# Recognition of XisI by a designed minibinder

XisI is a protein of the cyanobacteria (Cyanophyceae), and the sequence used here may represent one domain of it. Its site comprised a face of β-sheet, an adjoining helix and nearby loops, offering nonpolar surface, exposed backbone and charged side chains. The binder was a miniprotein of 89 residues.

Target sequence: MTKSSNYRQIIKKLLTGYYEMAVQGSINLNKIELDKLETDERLAFDEERDQYLWFCSGWEGKNRVRHINMYLQIKDSKIWVEEDNTDLWVVDDLLAAGIPKQDIVLGFHHPSKRAFTEFAPV

Starting binder: MSEYPYVKAFVTQGNGNPIPLVMKDVDLDDPNFVDVLRAKLKARGYDVDADATVTRSEGGVDVEFADDPDDDDPDKRLRLRIRRLARLR

Structure prediction before any mutation:
Amino acid sequence: MTKSSNYRQIIKKLLTGYYEMAVQGSINLNKIELDKLETDERLAFDEERDQYLWFCSGWEGKNRVRHINMYLQIKDSKIWVEEDNTDLWVVDDLLAAGIPKQDIVLGFHHPSKRAFTEFAPV
Amino acid sequence: MSEYPYVKAFVTQGNGNPIPLVMKDVDLDDPNFVDVLRAKLKARGYDVDADATVTRSEGGVDVEFADDPDDDDPDKRLRLRIRRLARLR
Repeated sequence: MTKSSNYRQIIKKLLTGYYEMAVQGSINLNKIELDKLETDERLAFDEERDQYLWFCSGWEGKNRVRHINMYLQIKDSKIWVEEDNTDLWVVDDLLAAGIPKQDIVLGFHHPSKRAFTEFAPV
Repeated sequence: MSEYPYVKAFVTQGNGNPIPLVMKDVDLDDPNFVDVLRAKLKARGYDVDADATVTRSEGGVDVEFADDPDDDDPDKRLRLRIRRLARLR
């Protein structure tokens, strides 16, 4: 298994686990009130281009729910965390899965700030 | 294990669109859970200094941060609709 092939499997497993947990919350909310909350959790994996998204969409009454929970990509054999808009801290789960910090890029930081972290600047 | 309970919240500033937020280590049965919420929301840039009103129901917990319940200004209200999550096997 190549390094990037291993990283693809880790990312898919992590995002699928978060997705499966989050689906529970959507089902429970649909039964209760006039401000009916109808949302869907979604996964979108493009393994040819190494783009991995977990996002949520739907409605609360007339209000739109449209939100990327997590966006990861693989570029130059490293994992780029482009967005983590949760309190799950996906970087910690990547480290726990055995990915070294030099293979993680904090893509949500401007490039000039990445040199001041423990993670790879590129 | 049950050492890090998870919740899903929909966070609404005023009359804006709800923003989903999955959080770990929020125990809705802990009497101090609002302080945990304040810390997480403040870290994400929300203004949560106002008093909290907690409403419990069979389906979950609502928390509203508002300084003055008589002030109709929606920009001064932050509401969370919160449900417990359990890990599936």

Nothing was measured experimentally: all structures and binding outcomes were computational predictions. In each trial a script made several mutations in the parent, the best design up to that point. Mutations always refer to the binder.

## The central strand and the C-terminal tail

Trial 1 introduced N17D, V22F, A86P and R87P. The predicted call was enhanced binding. On the binder's central strand, V22 had touched target W54 and L88. F22 kept those contacts and the backbone hydrogen bond to target D87, and also reached target A22, N69 and T86, suggesting that the ring filled this pocket more completely. In the tail, P86 traded a hydrogen bond to target Q24 for packing against target M21 and Q24, while position 87 stayed unengaged. D17 lost its predecessor's hydrogen bond to target R64. No mutation could be credited alone, and all four passed into the new parent.

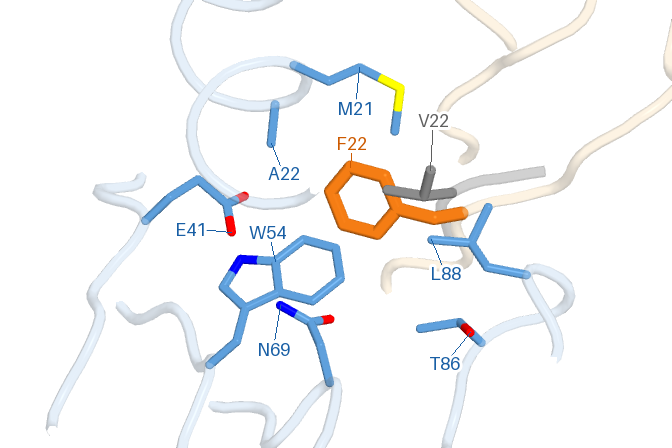
V22F beside target A22, W54, N69, T86 and L88, with the old side chain in gray, the new one in orange and target residues in blue. Here and below, any dashes link polar atoms that lie close in one sampled model; only those that persist from model to model count as bonds in the text.

With P18L, P20L and L88A, the binder of trial 2 was expected to bind far less avidly than the parent. No reliable placement emerged. In the parent, P18 had rested on target E60 and N63, P20 on target V65 and H67, and the tail's L88 on target G17, Y18 and M21. Replacing the prolines may have loosened the central strand and its approach, while alanine offered the target helix little surface.

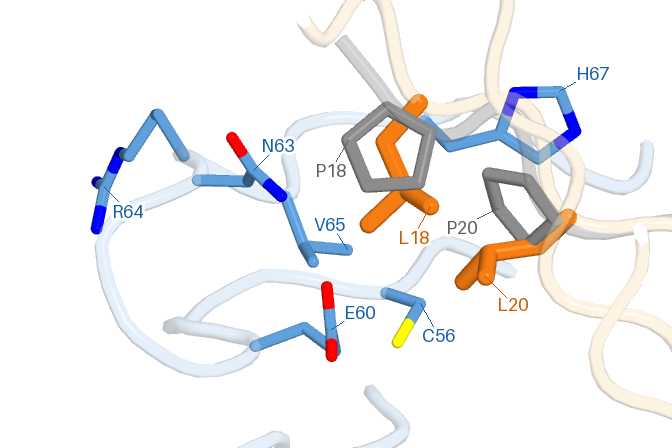
P20L and P18L with target C56, E60, N63, V65 and H67.

Trial 3 combined K40Y, R44G, E58M and L88I, giving a much weaker predicted hit than the parent. On the binder's helix, Y40 packed against target D87 and W89 but could not replace lysine's salt bridge to D87, and G44 lost arginine's hydrogen bond to the target T86 backbone. M58 left target I32. Since I88 retained leucine's contacts, the missing polar links were the likelier cause.

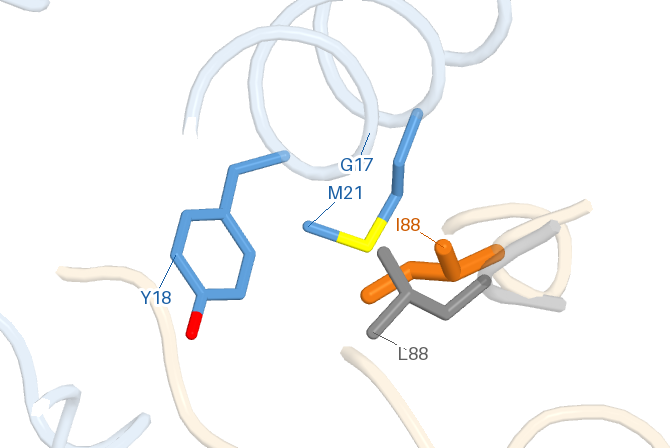
L88I against target G17, Y18 and M21.

Trial 4 made Y6L, F10N, P18W and P86N, and in silico affinity declined sharply relative to the parent. Binder F10 had covered target L37, E60 and V65, whereas the small, polar N10 only grazed L37. L6 kept target M21 but lost target L88, W18 kept target E60 but lost N63, and N86 disengaged. Packing had thinned at several places at once.

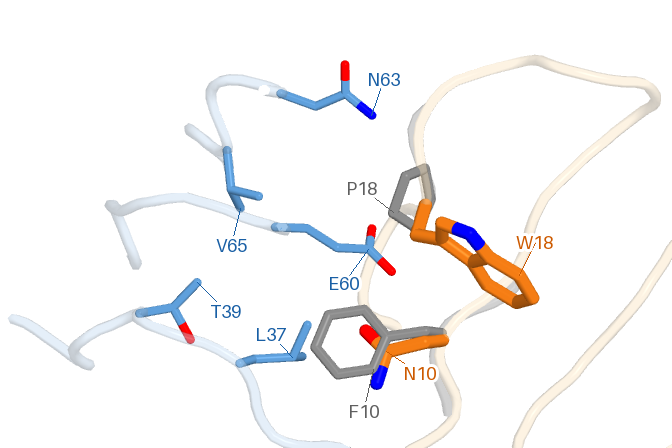
P18W and F10N near target L37, T39, E60, N63 and V65.

## The strands facing the target sheet

For F10R, P20Y and K24W in trial 5, the predicted call was greatly reduced binding, and the binder's position was uncertain. Arginine put a charge where F10 had covered largely nonpolar surface, and tyrosine may have been too large for P20's seat on target V65 and H67. Tryptophan could not reproduce the salt bridge from binder K24 to target D92.

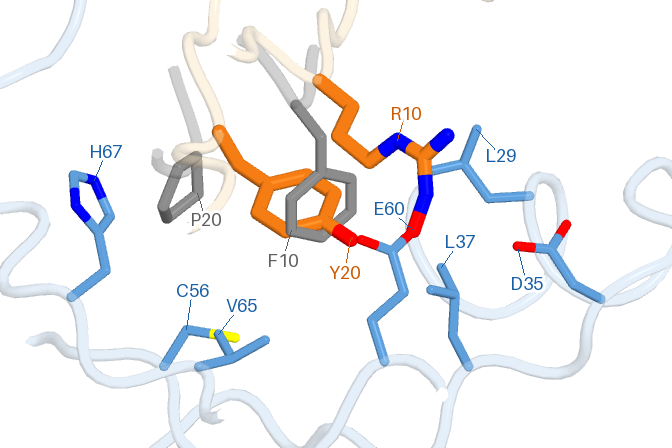
P20Y and F10R with target L37, C56, E60, V65 and H67.

The trial 6 binder, carrying F10E, F22A and G59E, was predicted to bind much less avidly than the parent. It could not be placed with confidence. Both phenylalanine rings were gone, and E10 would have brought a negative charge close to target E60. Loop residue G59 had scarcely met target L29, I32 and L34, so its role was unclear.

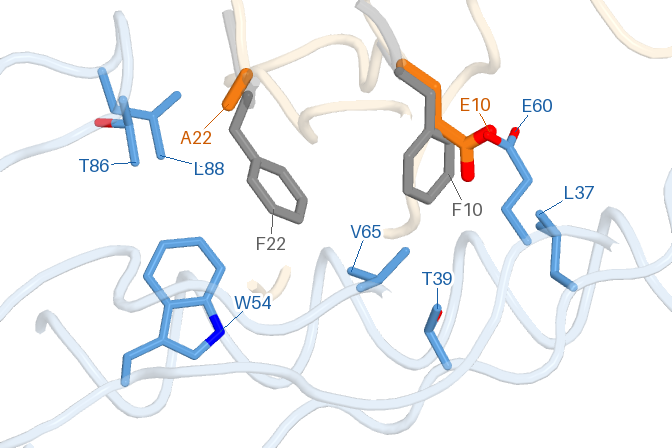
F22A and F10E, with the variant laid onto the parent's pose, near target L37, W54, E60, V65 and L88.

Trial 7, with P18G, M23N and G59M, was modelled as a far weaker hit than the parent. It yielded no trustworthy complex. Glycine removed the ring that had touched target E60 and N63 and probably made the loop more flexible. Asparagine shortened a side chain that had packed on target D87, and M59 added bulk at the margin.

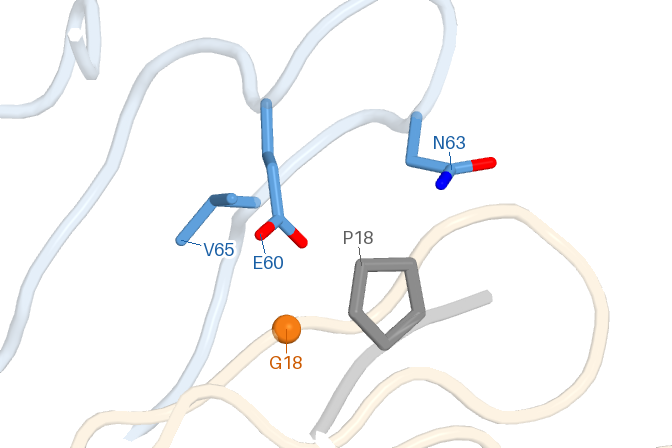
P18G beside target E60, N63 and V65.

In trial 8, the computed affinity of the I19S, M23E, P86V and L88A variant fell steeply relative to the parent. Its placement was unresolved. E23 would have set one carboxylate beside another, target D87, and both tail mutations altered residues that had lain on target M21. Binder I19 had only brushed target H67, so any effect of serine may have come through the strand's own stability.

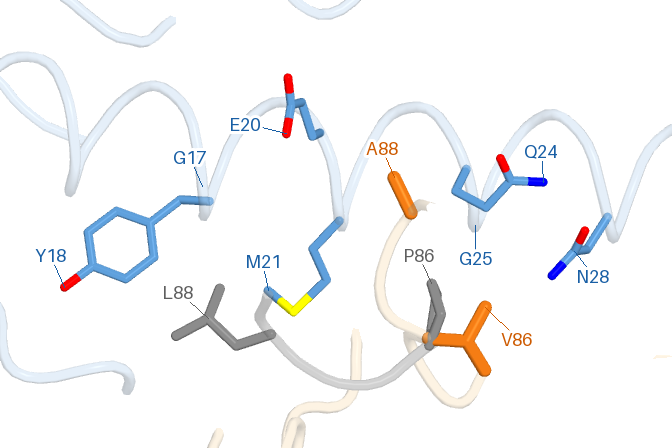
L88A and P86V, with the variant laid onto the parent's pose, along target G17, Y18, M21 and Q24.

Trial 9 tested A9L, L21V and R83A, and the predicted call was a large reduction in binding. The shorter V21 no longer reached target T86. A83 packed on target N28 and L29 but gave up arginine's salt bridge to target D35. Position 9 made no lasting contact with either side chain. New contacts from binder K8 to target G25, S26 and L29 apparently did not compensate.

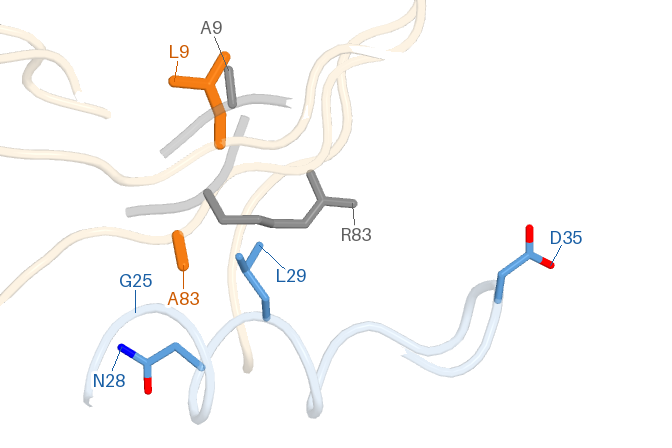
R83A and A9L with target G25, N28, L29 and D35.

## The pocket at target W54 and its surroundings

With I19T, F22H and L85A, the trial 10 binder was expected to bind far less avidly than the parent. No dependable arrangement was found. Histidine kept a ring at position 22, but a smaller, more polar one, presumably less suited to target W54 and L88. Alanine also trimmed binder L85, which had packed on target M21, while T19 altered a marginal contact.

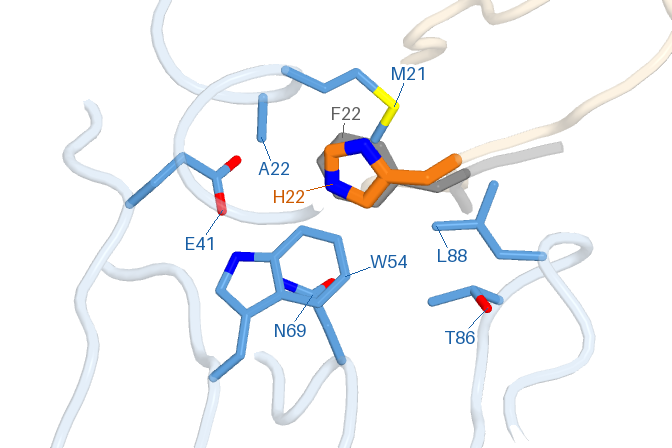
F22H among target A22, W54, N69, T86 and L88.

Trial 11 brought F22K, K24F, R81L and L88F together in a much weaker predicted hit than the parent. The binder sat differently. K22 found polar partners in target E41, H67 and N69, while F24 took over much of the former F22 pocket, including target W54. L81 lost arginine's salt bridges to target D35 and E60, and F88 left the target helix. Refilling the pocket from another position evidently did not preserve the rest of the interface.

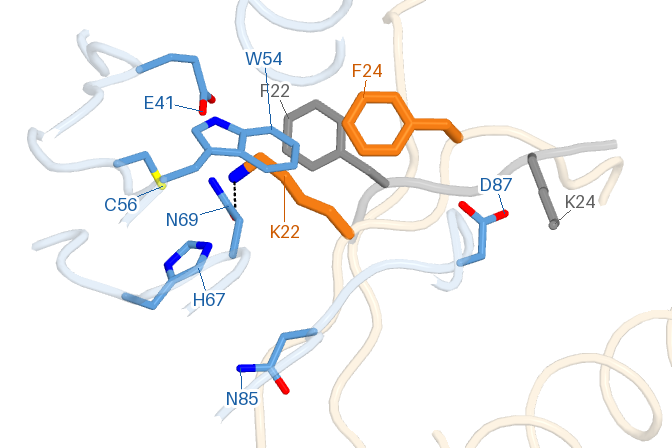
F22K and K24F with target E41, W54, H67, N69, N85 and D87.

Trial 12 made F22L, R81Q and L88A, and in silico affinity dropped far below the parent's. The modelled position was unreliable. The mutations shrank the side chain in the pocket, removed the charge facing target D35 and E60, and cut back the tail's cover of target Y18 and M21, plausibly weakening separate anchors together.

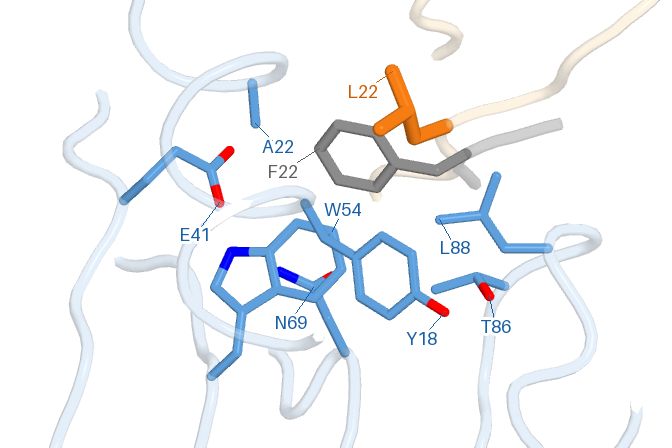
F22L among target A22, W54, N69, T86 and L88.

For K24L, P86Y and L88N in trial 13, the predicted call was strongly reduced binding. K24 had packed on target L88 and W89 and paired with target D92, but L24 merely skimmed target D87. The polar N88 lost the nonpolar patch on the target helix. Y86 hydrogen-bonded to the target M21 backbone and packed on target Q24 and G25, apparently too little in return.

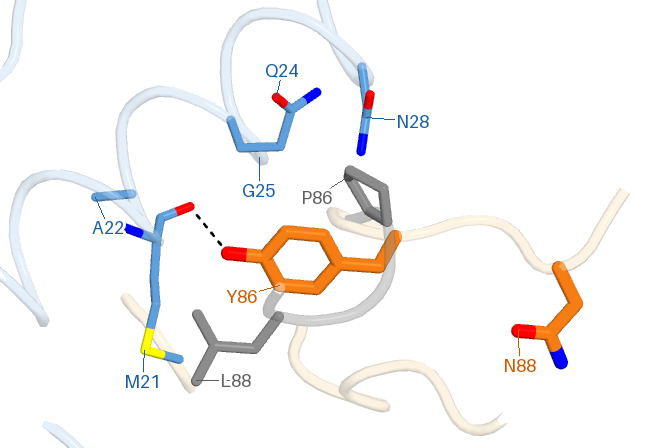
P86Y and L88N, with the parent laid onto the new pose, beside target M21, A22, Q24 and G25.

## The loop at target N63 and the acidic rim

The trial 14 binder, bearing P18H, P20T, K40N and E58M, was predicted to bind much less avidly than the parent. It lacked a credible docked position. Polar residues replaced the prolines that had rested on target E60, N63, V65 and H67. N40 could not form lysine's salt bridge to target D87, and M58 changed the residue next to target I32.

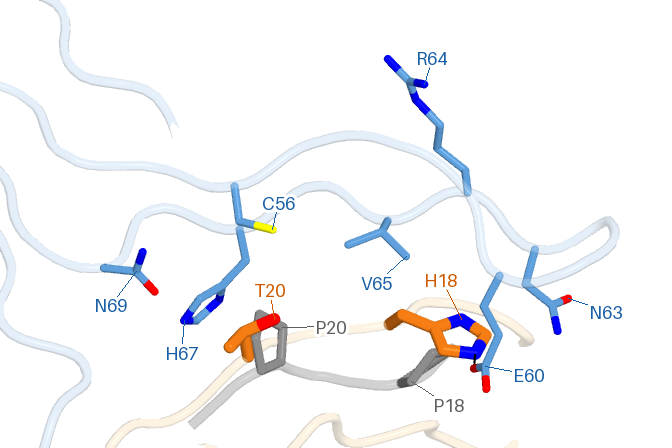
P18H and P20T near target E60, N63, R64, V65 and H67.

Trial 15, with G16Q, P18A and S57E, gave a stronger predicted hit than the parent. A18 still packed on target E60 and formed a backbone-to-backbone hydrogen bond with target R64. Unlike proline, alanine has a backbone NH, and its small side chain may have let the loop settle closer without glycine's flexibility. The backbones of binder Q16 and G14 also bonded to target N63, while E57 made no stable contact. The individual contributions were not separated, and all three mutations entered the new parent.

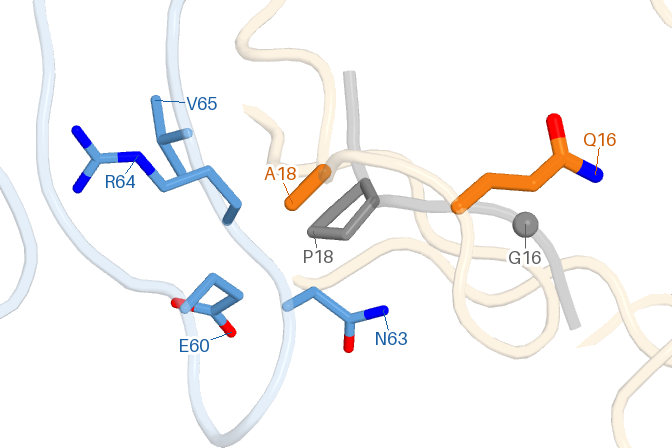
P18A and G16Q beside target E60, N63, R64 and V65.

In trial 16, the computed affinity of the Y6A, F22L, R81K and L85Y variant declined relative to this parent. L22 kept the backbone bond to target D87 and packing on target L88, but lost target A22, W54, N69 and T86. A6 withdrew from target M21 and L88. K81, however, preserved arginine's salt bridges, now to target E33 and E60, and Y85 packed on target M21 and G25. The retained charge may explain why the predicted loss was smaller than in trial 12, which shared F22L, although the parents and other mutations differed.

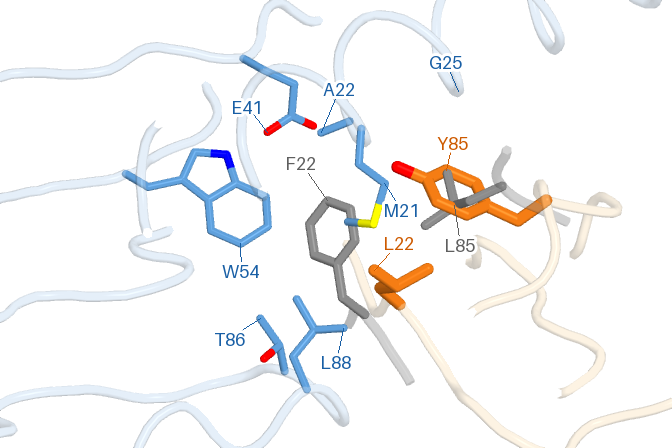
F22L and L85Y with target M21, A22, G25, W54, T86 and L88.

Trial 17 introduced Q16R, F22V and R81V, and the predicted call was greatly reduced binding. R16 kept the hydrogen bond to target N63, as suited a contact made through the backbone. The restored V22 packed only on target W54 and L88, and V81 forfeited the salt bridges to target E33 and E60. An underfilled pocket and an unpaired acidic rim probably both contributed.

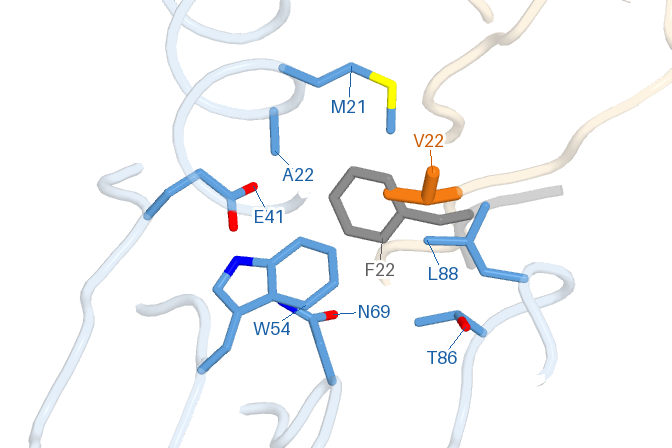
F22V among target A22, W54, N69, T86 and L88.

With E58K, R81F and L85S, the trial 18 binder was expected to bind far less avidly than the parent. F81 lay against target E60 but had no charge to pair with it or with target E33. K58 loosened the contact with target I32, and the small, polar S85 only grazed target M21, where leucine had packed.

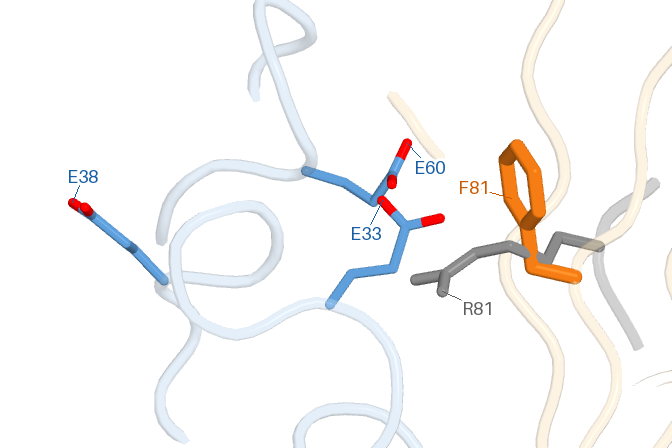
R81F facing target E33, E38 and E60.

Trial 19 combined N15F, A18I, F22M and R83N in a much weaker predicted hit than the parent. M22 covered most of the pocket, though not target N69. I18 lost the backbone bond to target R64, N83 lost the salt bridge to target E33, and F15 found no partner where asparagine had brushed target N63. The binder shifted, and its F10 left target T39, E60 and V65. The bulkier, branched I18 may have hindered the loop's fit.

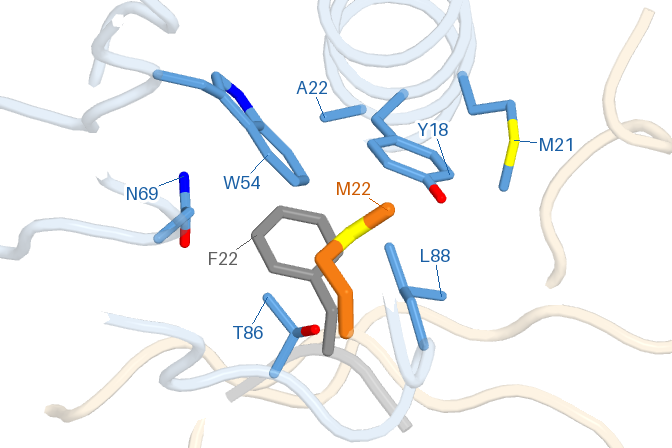
F22M among target M21, A22, W54, N69, T86 and L88.

## The assembled interface

The best design overall came from trial 15 and carried G16Q, N17D, P18A, V22F, S57E, A86P and R87P. It was predicted to bind far better than the starting binder, with a confidently modelled interface that included a salt bridge from binder D17 to target R66.

Final binder: MSEYPYVKAFVTQGNQDAIPLFMKDVDLDDPNFVDVLRAKLKARGYDVDADATVTREEGGVDVEFADDPDDDDPDKRLRLRIRRLPPLR

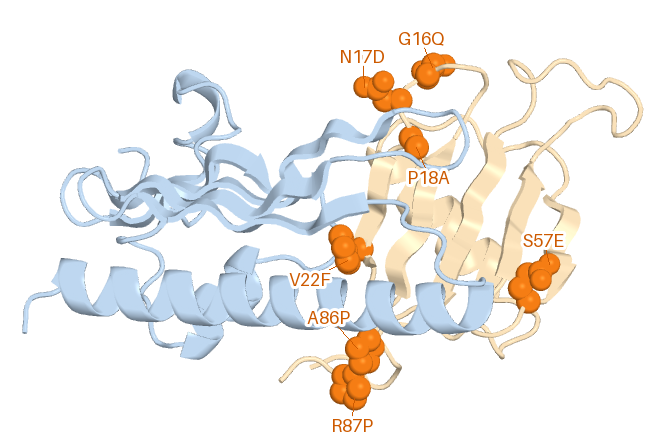
The final complex, with the target in pale blue, the binder in pale orange and side chains that differ from the start as orange spheres.

Because mutations always came in groups, the preferences at single positions remained inferences. The predictions favored a nonpolar core: phenylalanine at binder position 22 in the pocket at target W54, with its backbone bonded to target D87, and binder F10 and P20 over target V65. On the helix around target M21, they favored the packing of binder Y6, L85, P86 and L88. At binder position 18 they favored alanine, in a loop whose backbone bonded to target N63 and R64.

Around this core, the predictions favored positive side chains facing the target's acids: binder K40 at target D87, and binder R81 and R83 at the rim formed by target E33 and E60, where lysine at 81 also kept the pairing. Binder K24 and R44 added hydrogen bonds to the backbone of target L88 and T86. The predictions disfavored designs that removed these basic residues, put smaller or polar side chains at binder positions 10 and 22, replaced P20, put glycine or a bulky residue at 18, or stripped nonpolar surface from the tail.